Designing a minibinder for Arabidopsis thaliana membrane-anchored ubiquitin-fold protein 2

Target sequence: MAEVKDQLEIKFRLNDGSDIGPKLFPDATTVATLKETVVAQWPRDKENGPKTVKDVKLISAGRILENNKTVGDCRSPVGNFSGAVTTMHVIIQHQVTEKEKKKKKPKGDLKQNKCVCLCFGARC

Starting binder: EEMMVAMITLSLQRVVDTGSEMAYRRFRRIALRLKGRSRRIRWLANRLRRLIDRYRRTGRAGYFYRRYTMIIMELNAQ

Predicted complex (target, then binder):
């Protein structure tokens, strides 16, 4: 039986070098679910944690992972560095708040003069 | 090219995880072998070599990971 091959042990490496996990995830688990786990298990003693999945990006083997891919889709193409644990690097990019948008975009009659609201280069 | 990116980045990760001179030598060998394959791979190998050399000297994990993620984001934007 191939029960070990249908799961991947993943730890999430934070920008200070600490980890969340490791934890086992079935191959069918989506990247979006991995990001939810990062949000849910963010250490309470650390500041600037993600609020939602949209704040999180995951990097594995030099690739930024797409939400609709699965753990199985993200398995390493090279296995000769195999430890049992896969490390994914976490990027936290907070979304622009509604208050910042309102301050930057004058209220009222600027329907014709919109799009001075540059999203500050942040898209993901 | 995706396999080459994976080889370089995973070998670097092992250097960080183990602190091993053997892992570092392996990373350097892989990076050197693959530099000639493309401009994109050469760029990556050079940036990561400089980054790991700084990390091994300073031990500053926060700086390492901030720069690492920026390098990977730039790589994926090319």

All structures and binding changes here are computed predictions, not laboratory measurements.

Problem: How does S11V+Y68N bind compared with the starting design, our first incumbent?

Solution: It is predicted to bind more weakly. On binder helix 4, Tyr68 rests against target His89, which the smaller asparagine only grazes. Binder Glu2 also loses its salt bridge to target Arg63. Binder position 11 makes no steady contact either way, so the missing ring is a plausible but unisolated cause.

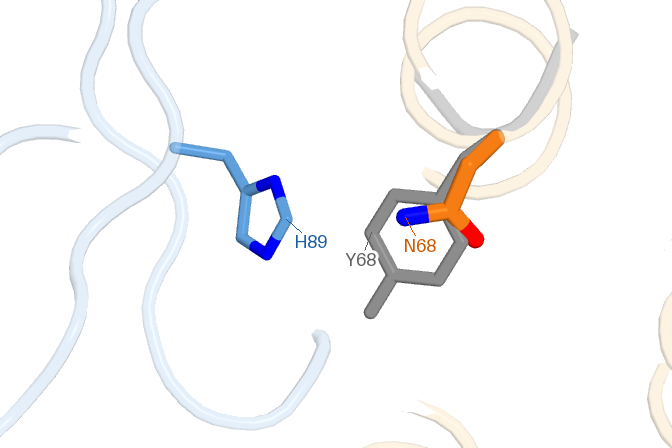
Y68N beside target His89, with the old side chain gray, the new one orange and target residues blue. Dashes in these pictures mark polar contacts in a single prediction; the text goes by what most predictions agree on, which may be fewer bonds.

Problem: Does N76T enhance binding?

Solution: No, predicted binding is about unaltered. On helix 4, threonine keeps asparagine's contact with target Ile64 but drops its hydrogen bond to the target's Gly62 backbone, suggesting that bond is dispensable.

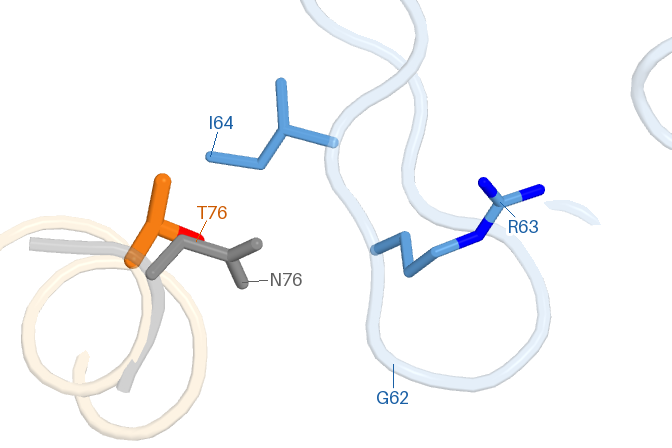
N76T with target Gly62, Arg63 and Ile64.

Problem: Briefly, what does Q13M do to binding?

Solution: Little, as modelled. On helix 1, Gln13 touches target Thr87 and hydrogen-bonds to target His89. Methionine simply leans on that histidine, perhaps replacing polar contact with packing.

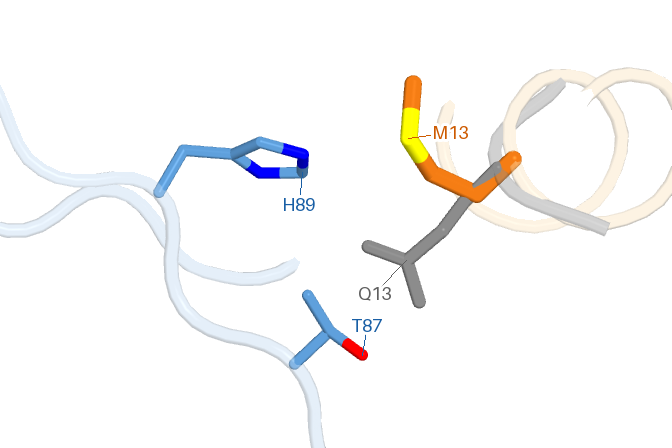
Q13M with target Thr87 and His89.

Problem: Does S11T+A61K outperform the incumbent?

Solution: Yes, slightly, in the prediction, and both replacements are kept. Binder Ala61, on helix 4, brushes target Asn15, Asp16 and Gly17, whereas neither new residue contacts the target steadily. The contacts leave this gain unexplained.

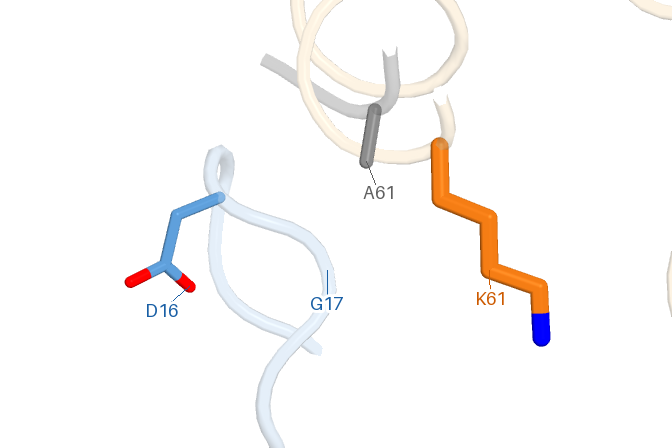
A61K with target Asp16 and Gly17.

Problem: Does M73S hurt or help binding?

Solution: Neither, by the computation. On helix 4, Met73 lies against target Ile91, while serine only skims target Ile64 and Ile91. Elsewhere, one hydrogen bond to the target backbone appears and another disappears. The long side chain seems optional.

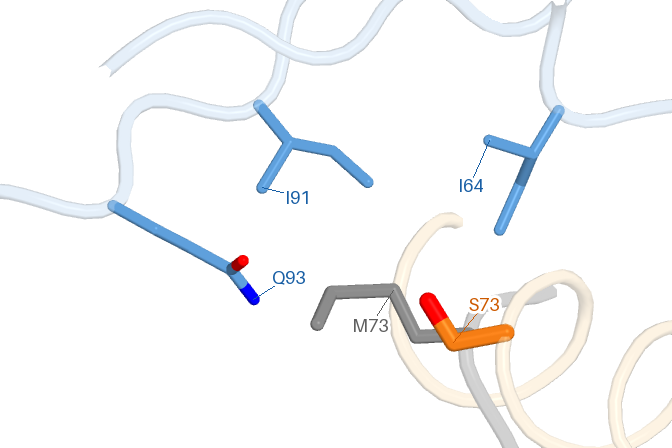
M73S with target Ile64, Ile91 and Gln93.

Problem: How does Q13Y bind relative to the incumbent?

Solution: Its predicted binding is weaker. Tyrosine keeps the contact with target Thr87 and hydrogen-bonds to target His89, but binder Thr9 and Leu10 lose contacts with the target's Ala61–Gly62 loop. Despite new contacts elsewhere, the bulky ring may unsettle helix 1.

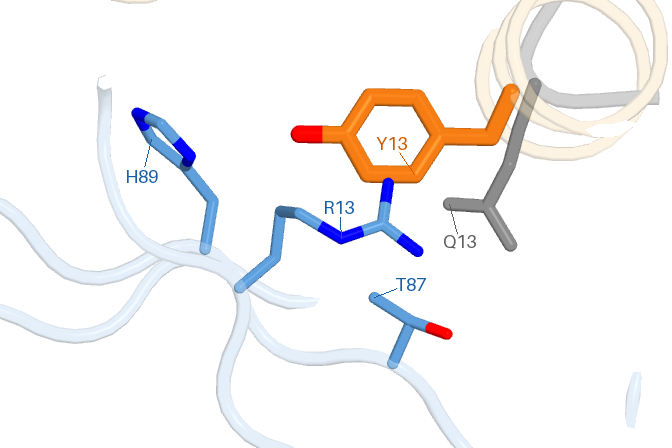
Q13Y with target Arg13, Thr87 and His89.

Problem: Does V5Y strengthen binding?

Solution: No, modelled binding stays about level. Val5, on helix 1, sits against target Gly62, whereas tyrosine just brushes target Ala61. Helix 4 gains contacts with target Lys57, Arg63 and Ile64, possibly offsetting the losses along helix 1.

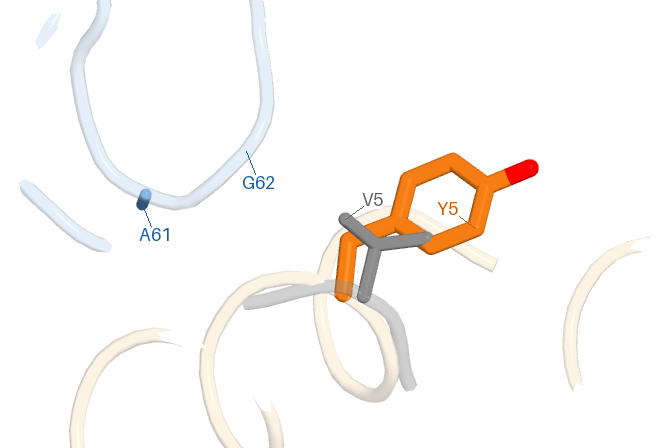
V5Y with target Ala61 and Gly62.

Problem: In short, how does D17E affect binding?

Solution: It slightly improves predicted binding and joins the incumbent. On helix 1, Asp17 scarcely reaches target Arg13, while glutamate lightly touches target Lys11, Arg13 and Thr87. Its extra carbon probably brings the negative charge nearer the two basic side chains.

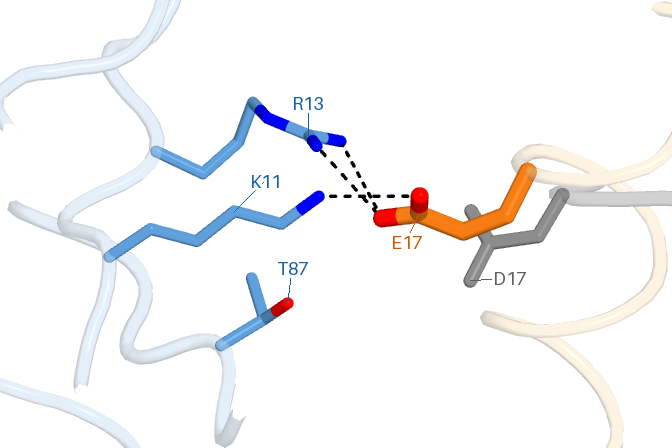
D17E with target Lys11, Arg13 and Thr87.

Problem: Does K61A outperform the incumbent?

Solution: No, it is predicted to underperform. Binder Lys61 now grazes target Asn15 and Gly17, and alanine retains only the former. This round isolates one half of the earlier pair and supports keeping lysine, though such faint contacts hardly explain why.

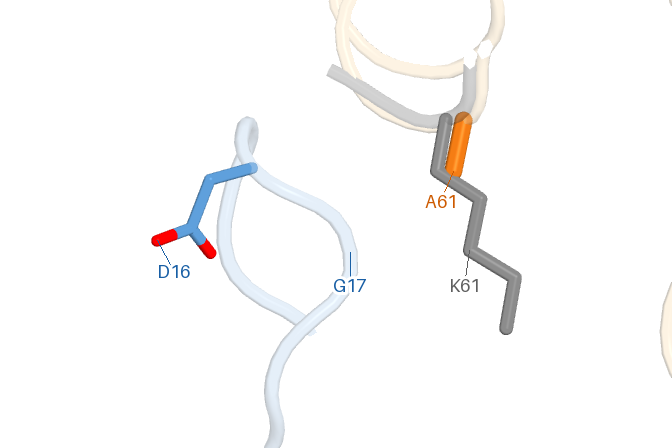
K61A with target Asp16 and Gly17.

Problem: Does Q13E hurt or help?

Solution: It helps predicted binding slightly and is carried forward. Binder Gln13 by now only skims target Thr87 and His89, whereas glutamate nestles against that histidine and hydrogen-bonds to it. Tyrosine also makes such a bond yet fares worse, so glutamate's slimmer shape or its charge near target Arg13 may matter.

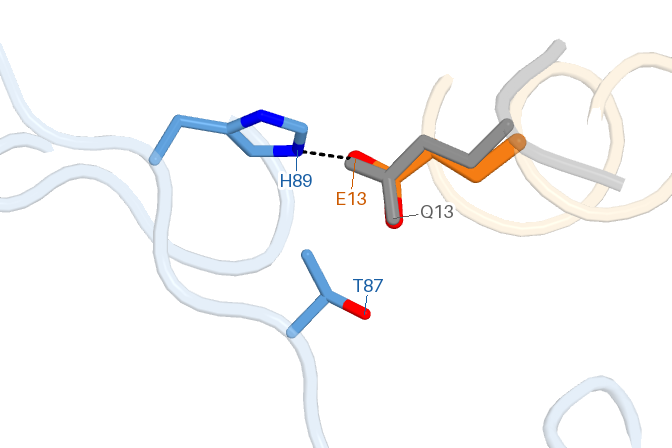
Q13E with target Thr87 and His89.

Problem: How does R67L compare with the incumbent at binding?

Solution: It is predicted to bind far more weakly. Arg67, on helix 4, has no steady target contact, yet with leucine the binder cannot be placed reliably on the target. Contacts offer no explanation, though arginine might support the binder's own fold.

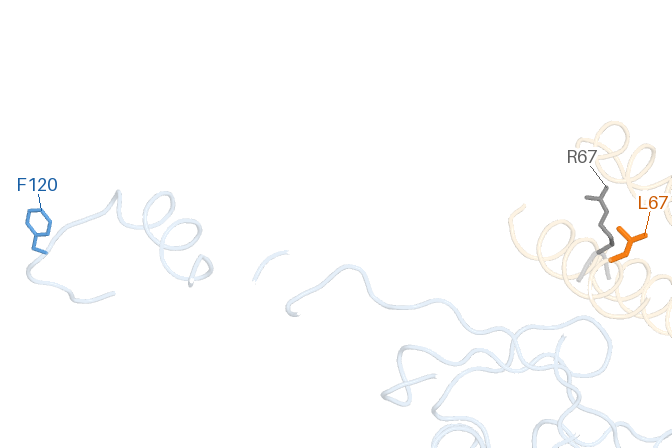
R67L with target Phe120.

Problem: Does K35A+R54F enhance binding?

Solution: No, expected binding is essentially unchanged. These positions, on binder helices 2 and 3, make no lasting target contact before or after replacement.

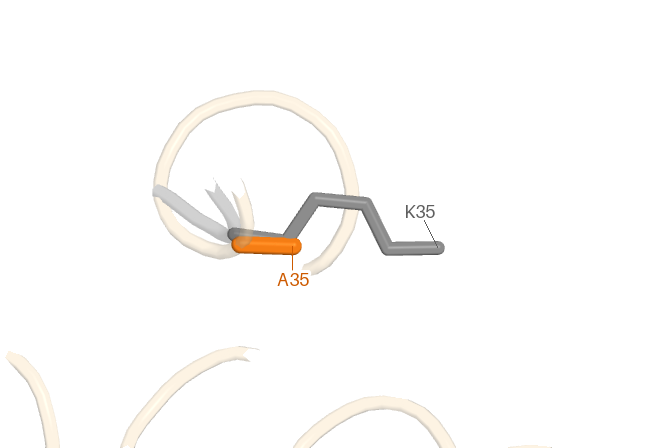
K35A, with no target residue close enough to draw.

Problem: Briefly, what does V15A+L75F do to binding?

Solution: It improves predicted binding, and both replacements are kept. Position 15, on helix 1, has no steady target contact either way. On helix 4, Leu75 grazes target Gly62, while phenylalanine makes no stable contact. The interface does not explain the gain. Packing within the binder might, but neither replacement can be credited alone.

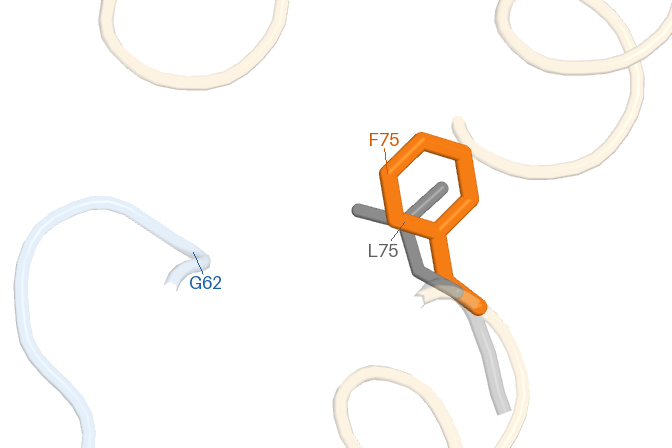
L75F with target Gly62.

Problem: Does R14Y outperform the incumbent?

Solution: No, they are predicted to perform alike. On helix 1, Arg14 hydrogen-bonds to the backbone of target Phe81, and tyrosine instead rests against that residue, apparently an even trade.

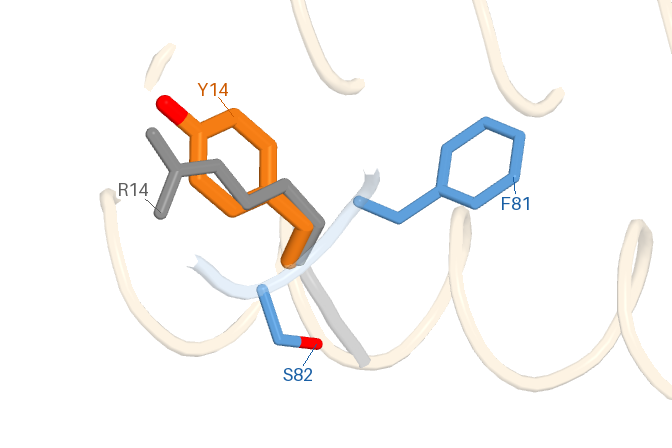
R14Y with target Phe81 and Ser82.

The best design overall carries S11T+Q13E+V15A+D17E+A61K+L75F. It is predicted to bind far better than the start, with a confidently modelled interface.

Final binder: EEMMVAMITLTLERAVETGSEMAYRRFRRIALRLKGRSRRIRWLANRLRRLIDRYRRTGRKGYFYRRYTMIIMEFNAQ

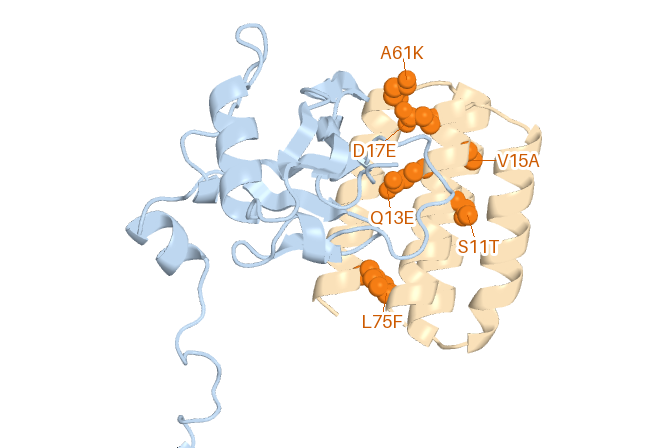
The whole final complex, with the target pale blue, the binder pale orange and side chains that differ from the start as orange spheres.

The predictions favor a binder that meets this target with helices 1 and 4. On helix 1, they favor acidic side chains: Glu2 pairs with target Arg63, Glu17 pairs with target Lys11 and Arg13, and Glu13 hydrogen-bonds to target His89. The binder's modestly sized Val5, Thr9 and Leu10 cover the target's Ala61–Gly62 loop, while binder Met3, Ala6 and Thr11 meet the target loop spanning Pro77 to Phe81.

On helix 4, the favored pattern is aromatic and largely nonpolar. Binder Tyr65 and Tyr68 lie against target His89, with the former also hydrogen-bonding to target Arg13, and binder Thr69 and Ile72 cover target Ile59. Binder positions 73 and 76 each tolerate a small polar residue.

The predictions also favor keeping the binder's Lys61, its Arg67, and Ala15 together with Phe75, although these touch the target little or not at all. They argue against tyrosine at binder position 13, alanine at 61, leucine at 67, and valine at 11 combined with asparagine at 68.